The target is the UPF0102 protein B5F81_07885 from Muribaculaceae: MDGRRHSVGKAGEDAAAAYLESLGHEILARGWRNGHLEVDIISETGKYLHFVEVKTRFFPEVTPASAVNRAKMLNMCRAARAYLAMHPASKEVRFDVVAVSANDRGGAIIEYIEDAFLPFF

The starting binder is a nanobody: DVQLVESGGGLVQAGGSLGLSCAASGTSFKFFGMGWYRQAPGKQREMVATSMDFGATLYADSAKGRFTISRDNAKNTVYLQMNSLKPEDTAVYYCNYVELLDNGDDYDYWGQGTQVTVSS

Residues are numbered sequentially along each chain, not by an antibody scheme. The site centres on a helical stretch of the target, where positively charged Arg70, Arg78 and Arg81 lie among Leu74, Cys77, Ala80 and Leu84. It extends to strand residues Val93 and Phe95, and to Asp115, Leu118 and Phe121 near the chain's end. The nanobody covers it with its three binding loops (CDRs) and part of its framework. All structures and binding outcomes here are computed, not measured.

## Candidate 1: L100D

Binder Leu100, in CDR3, rests against target Arg78. Replacing it with aspartate is predicted to be beneficial, and the mutation is carried forward. Asp100 keeps that contact and forms salt bridges with target Arg78 and Arg81, so the gain probably comes from pairing opposite charges.

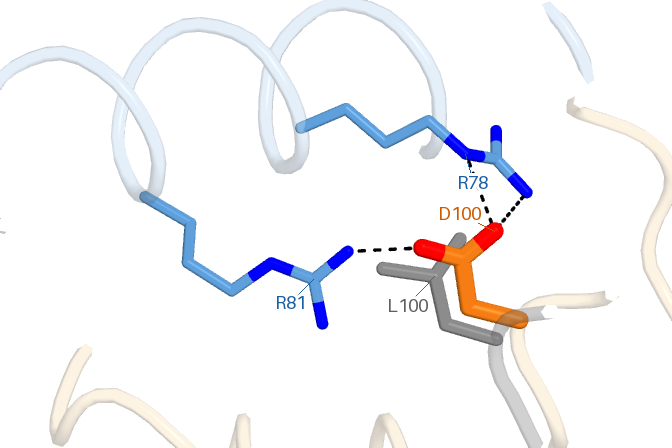
L100D beside target Arg78 and Arg81, with the old side chain gray, the new one orange and target residues blue. In every panel, a dashed line is a polar contact in that particular model; only those that persist from model to model count as bonds in the text.

## Candidate 2: F54E + L58G

In CDR2, binder Phe54 lies against target Cys77, Ala80, Arg81 and Leu84, while Leu58 meets target Met73 and Phe95. Predicted binding is much weaker than for the best design so far. The model cannot place this binder reliably, plausibly because both mutations remove nonpolar surface.

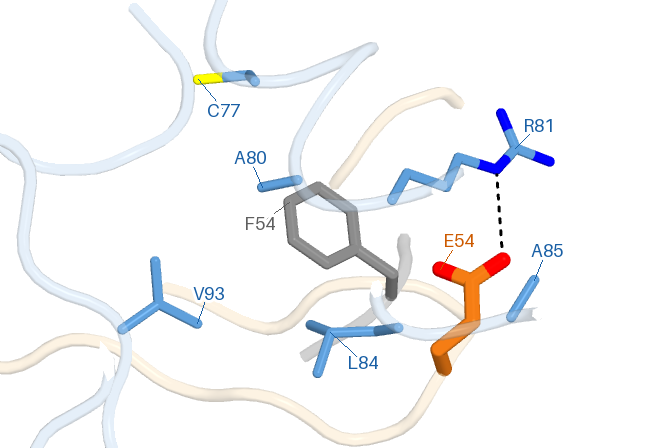
F54E with target Cys77, Ala80, Arg81 and Leu84.

## Candidate 3: F32L + D105E

Binder Phe32, in CDR1, contacts target Leu74, Cys77, Arg78 and Arg81, and CDR3 Asp105 makes a backbone hydrogen bond to Arg78. Predicted binding is essentially unchanged, and neither mutation is kept. The binder shifts: Leu32 retains target Leu74 and Arg78, while Glu105 only grazes Arg78. New contacts, including a backbone hydrogen bond from binder Phe31 to target Arg81, may offset lost packing against the target's strands.

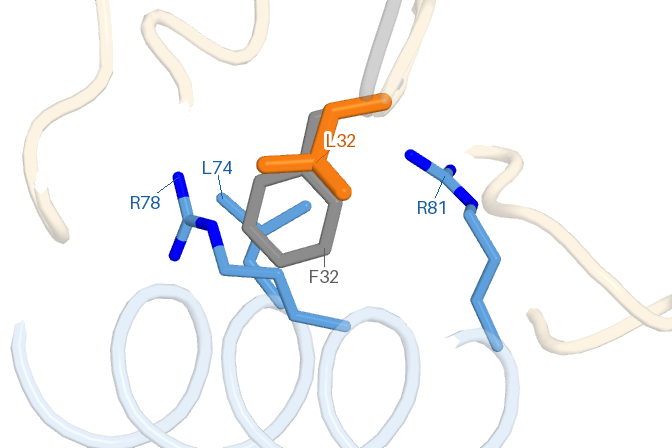
F32L with target Leu74, Arg78 and Arg81, the old binder superimposed on the new pose.

## Candidate 4: T57E + D100A

Binder Thr57, in CDR2, has no stable contact, whereas Asp100 pairs with target Arg78 and Arg81. The combination is predicted to be strongly deleterious. In a shifted pose, Glu57 touches target Pro119 and forms a backbone hydrogen bond with Phe117, but Ala100 hardly reaches the arginines. The lost salt bridges probably outweigh these gains.

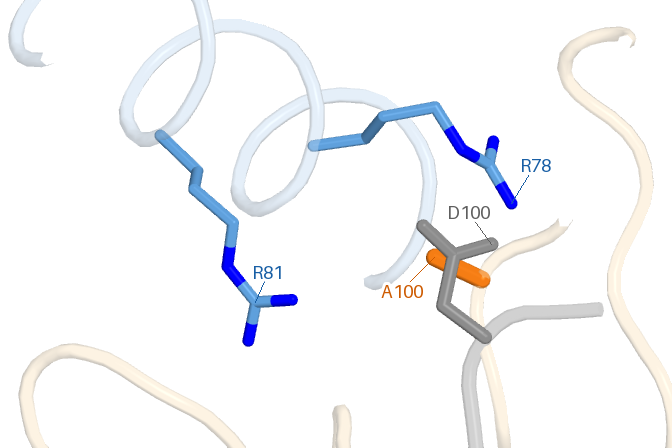
D100A with target Arg78 and Arg81.

## Candidate 5: F54L + N96G

Binder Phe54 covers the target helix from Cys77 to Leu84, and CDR3 Asn96 hydrogen-bonds to target Arg70. By the model, this candidate is far less likely to bind. No dependable pose emerges. Leucine may cover the patch less fully, or glycine may loosen the base of CDR3.

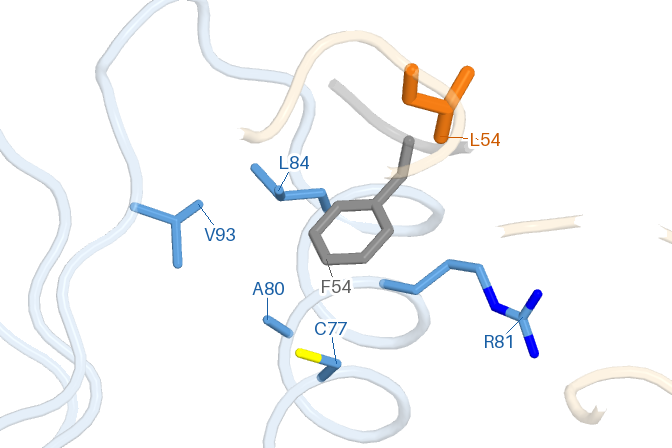
F54L overlaid on the earlier pose, with target Cys77, Ala80, Arg81 and Leu84.

## Candidate 6: F54Y + D106K

Binder Phe54, on the same patch, changes along with CDR3 Asp106, which touches target Leu74 and forms a salt bridge with Arg78. Predicted binding is greatly reduced, and the pose is uncertain. Lysine may repel the arginine, and a tyrosine hydroxyl may be costly to bury.

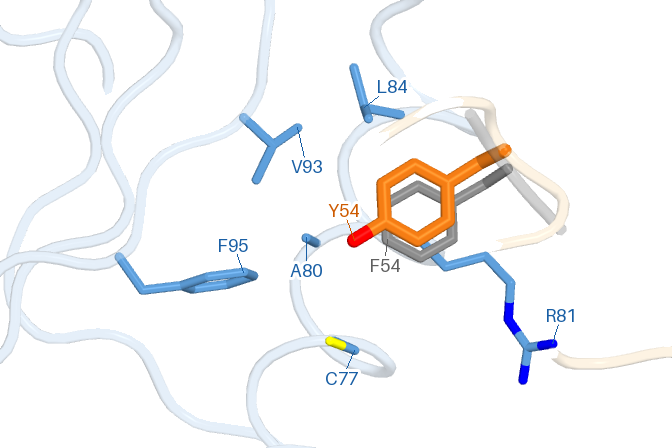
F54Y overlaid on the earlier pose, with target Cys77, Leu84, Val93 and Phe95.

## Candidate 7: N96R + G104R

Binder Asn96 hydrogen-bonds to target Arg70, and the backbone of CDR3 Gly104 does so to target Arg78. The mutations are predicted to be highly deleterious. Their contacts cannot be assigned, but added positive charge near the target's arginines is a likely cause.

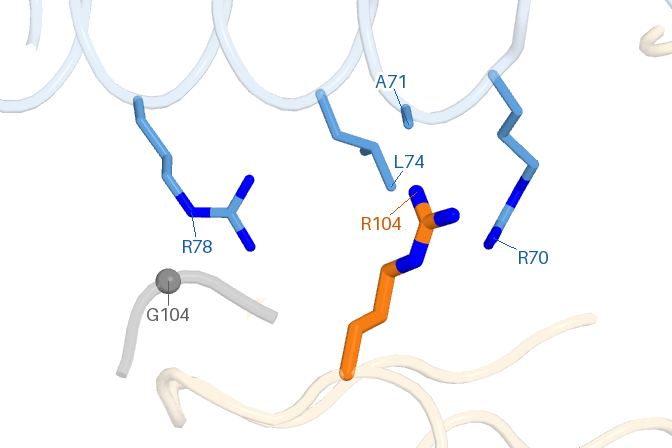
G104R overlaid on the earlier pose, with target Arg70, Ala71, Leu74 and Arg78.

## Candidate 8: F32W + D53N

Binder Phe32 sits against the target helix, and CDR2 Asp53 forms a salt bridge with target Arg81. Predicted binding is far weaker, with no reliable placement. Tryptophan may be too bulky, and asparagine lacks the charge for a salt bridge; the effects cannot be separated.

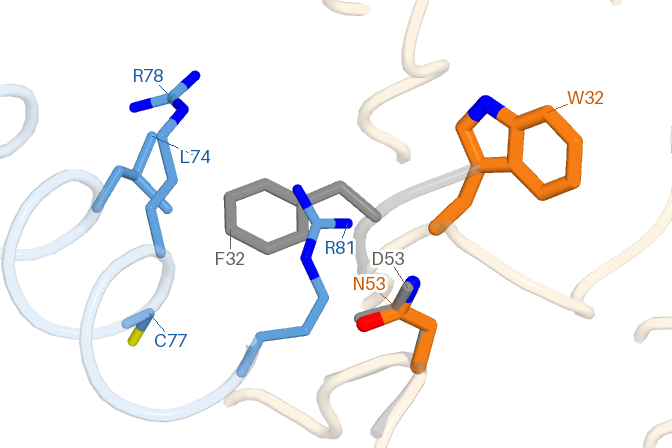
F32W + D53N overlaid on the earlier pose, with target Leu74, Cys77, Arg78 and Arg81.

## Candidate 9: F32Y

This mutation adds a hydroxyl to binder Phe32, which contacts target Leu74, Cys77, Arg78 and Arg81. Predicted binding is sharply reduced, and the model settles on no clear pose. Since leucine is tolerated in candidate 3, the position seems to accept a smaller nonpolar side chain more readily than a larger or more polar one.

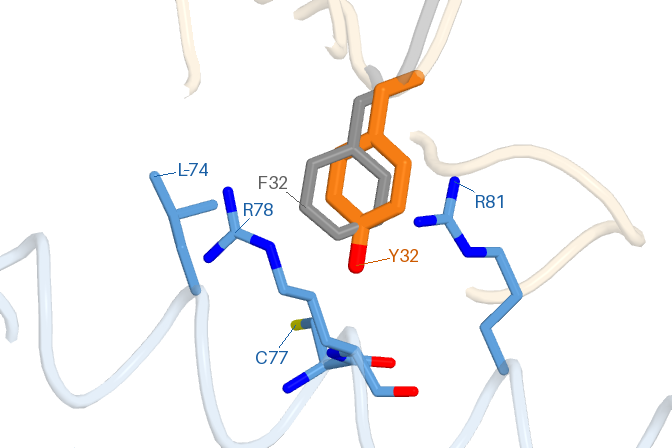
F32Y overlaid on the earlier pose, with target Leu74, Cys77, Arg78 and Arg81.

## Candidate 10: V98A

Binder Val98, in CDR3, only brushes target Arg70 and Leu74. Alanine is predicted to be strongly deleterious. Ala98 makes no lasting contact, and the binder shifts, losing Met47's packing against target Pro119 and Asp105's hydrogen bond to target Arg78. Valine's light contacts do not explain so large an effect; it may support the loop's shape.

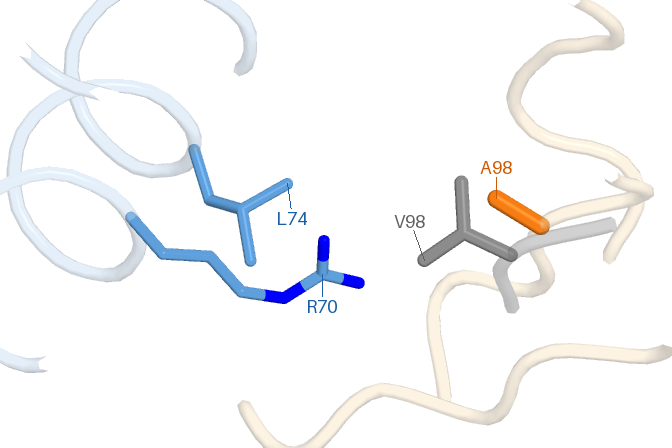
V98A with target Arg70 and Leu74.

## Candidate 11: F31E + F54Y

Binder Phe31, in CDR1, has no consistent target contact, while Phe54 covers the patch around target Ala80. This candidate is much less likely to bind, by the model, and its pose is unresolved. Tyr54, shared with candidate 6, is suspect, although it is never tested alone.

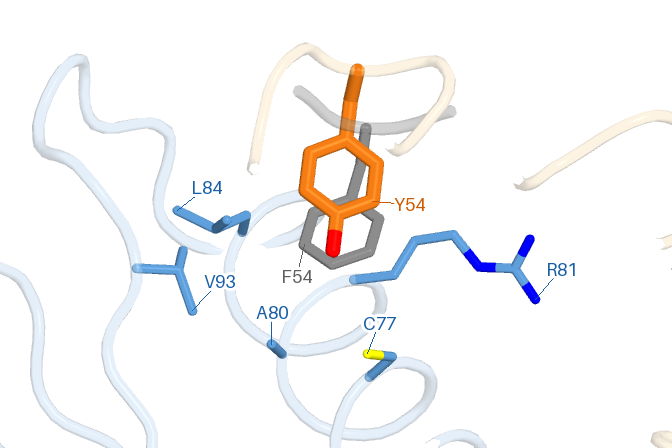
F54Y overlaid on the earlier pose, with target Cys77, Ala80, Arg81 and Leu84.

## Candidate 12: T57F + D100Y

Binder Thr57 lacks a regular partner, and Asp100 bridges target Arg78 and Arg81. Predicted binding is reduced. Phe57 finds no partner either, Tyr100 lies against target Leu74, and binder Phe32 loses most of its helix contacts as the pose shifts. Removing the negative charge probably contributes.

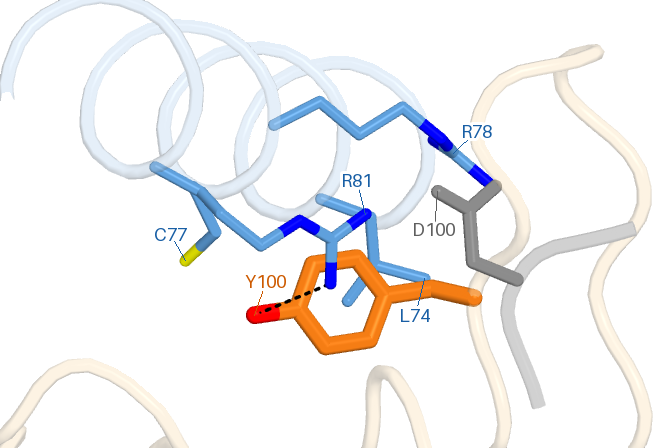
D100Y with target Leu74, Cys77, Arg78 and Arg81.

## Candidate 13: F54H + D100Y

Binder Phe54 supplies packing against the target helix, and Asp100 supplies salt bridges to it. Replacing both makes predicted binding much weaker. No trustworthy pose results, perhaps because histidine is too polar for the patch and tyrosine cannot balance the arginines' charge.

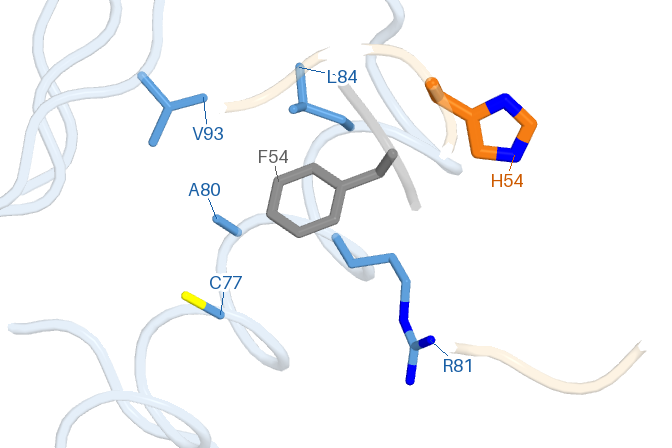
F54H overlaid on the earlier pose, with target Cys77, Ala80, Arg81 and Leu84.

## Candidate 14: L58F + V98I

Binder Leu58 contacts target Met73 and Phe95, and Val98 lightly touches target Arg70 and Leu74. Predicted binding is improved, and both mutations join L100D in the best design so far. In a shifted pose, Phe58 lies against target Val93, Phe95, Leu118 and Phe121, while Ile98 just grazes target Arg70. Binder Met47 and Thr50 also reach Phe121, though some contacts are lost, including the hydrogen bond from binder Asn96 to Arg70. Broader nonpolar packing plausibly explains the gain, but neither mutation is tested alone.

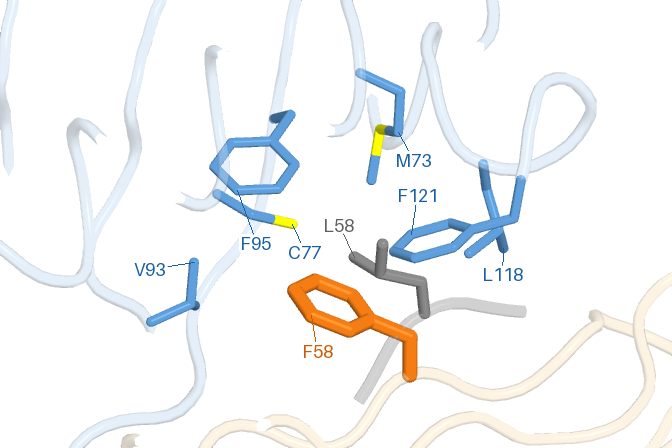
L58F with target Met73, Val93, Phe95, Leu118 and Phe121.

## Candidate 15: I98R + G104D

Binder Ile98 sits at the edge of target Arg70, and the Gly104 backbone hydrogen-bonds to target Arg78. Predicted binding is weaker than for candidate 14. The binder moves: Arg98 touches target Phe120 but lies near Arg70, while Asp104 contacts target Ala71 and hydrogen-bonds to Asn75. Repulsion between the arginines and lost packing against target Phe121 may outweigh the new contacts.

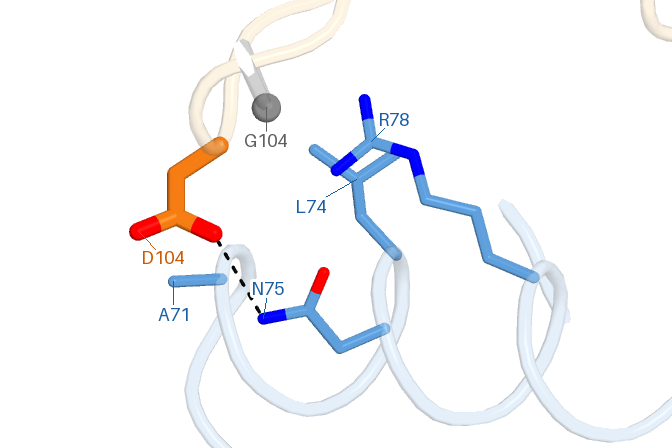
G104D with target Ala71, Leu74, Asn75 and Arg78.

## Candidate 16: I98D + D100Y

Binder Ile98 skims target Arg70, and Asp100 pairs with target Arg78 and Arg81. The combination is predicted to be severely deleterious, leaving no well-defined pose. Aspartate at 98 could in principle attract Arg70, but it may disturb the loop, while tyrosine at 100 forfeits the salt bridges.

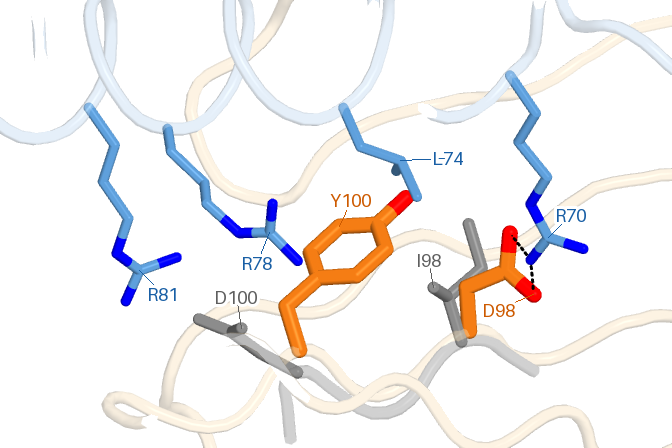
I98D + D100Y with target Arg70, Leu74, Arg78 and Arg81.

## The resulting design

The best design overall is candidate 14, carrying L58F + V98I + L100D: DVQLVESGGGLVQAGGSLGLSCAASGTSFKFFGMGWYRQAPGKQREMVATSMDFGATFYADSAKGRFTISRDNAKNTVYLQMNSLKPEDTAVYYCNYIEDLDNGDDYDYWGQGTQVTVSS

Its predicted binding is much stronger than that of the starting nanobody, and its interface is modelled with confidence.

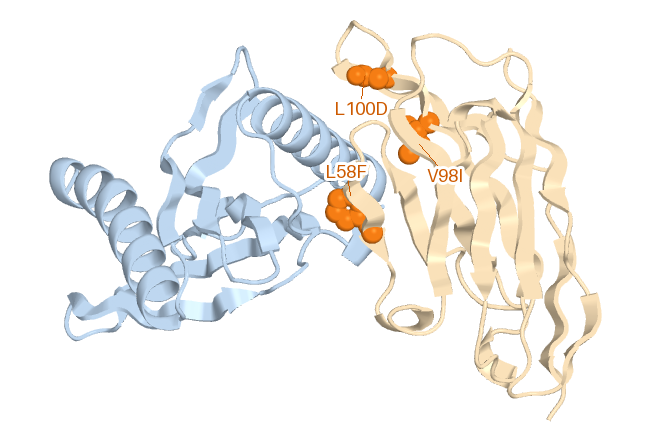
The final complex, with the target pale blue, the binder pale orange and the side chains changed by L58F + V98I + L100D as orange spheres.

The predictions favor negative charge facing the target's arginines. Binder Asp100, pairing with target Arg78 and Arg81, has the clearest support. Binder Asp53 and Asp108 pair with target Arg81 and Arg70 respectively, and the binder backbone at 104 and 105 hydrogen-bonds to Arg78. Elsewhere, binder Lys64 meets target Asp115.

They also favor nonpolar packing: phenylalanine at binder positions 32 and 54 against the helix, and at 58 against the strands and target Phe121. Leucine appears tolerable at 32, and position 98 is best served by isoleucine or valine despite its light contact. The changes to avoid are tyrosine at 32, alanine at 98 and, on the evidence of paired mutations, replacing Phe54, removing Asp100 or adding positive charge to CDR3.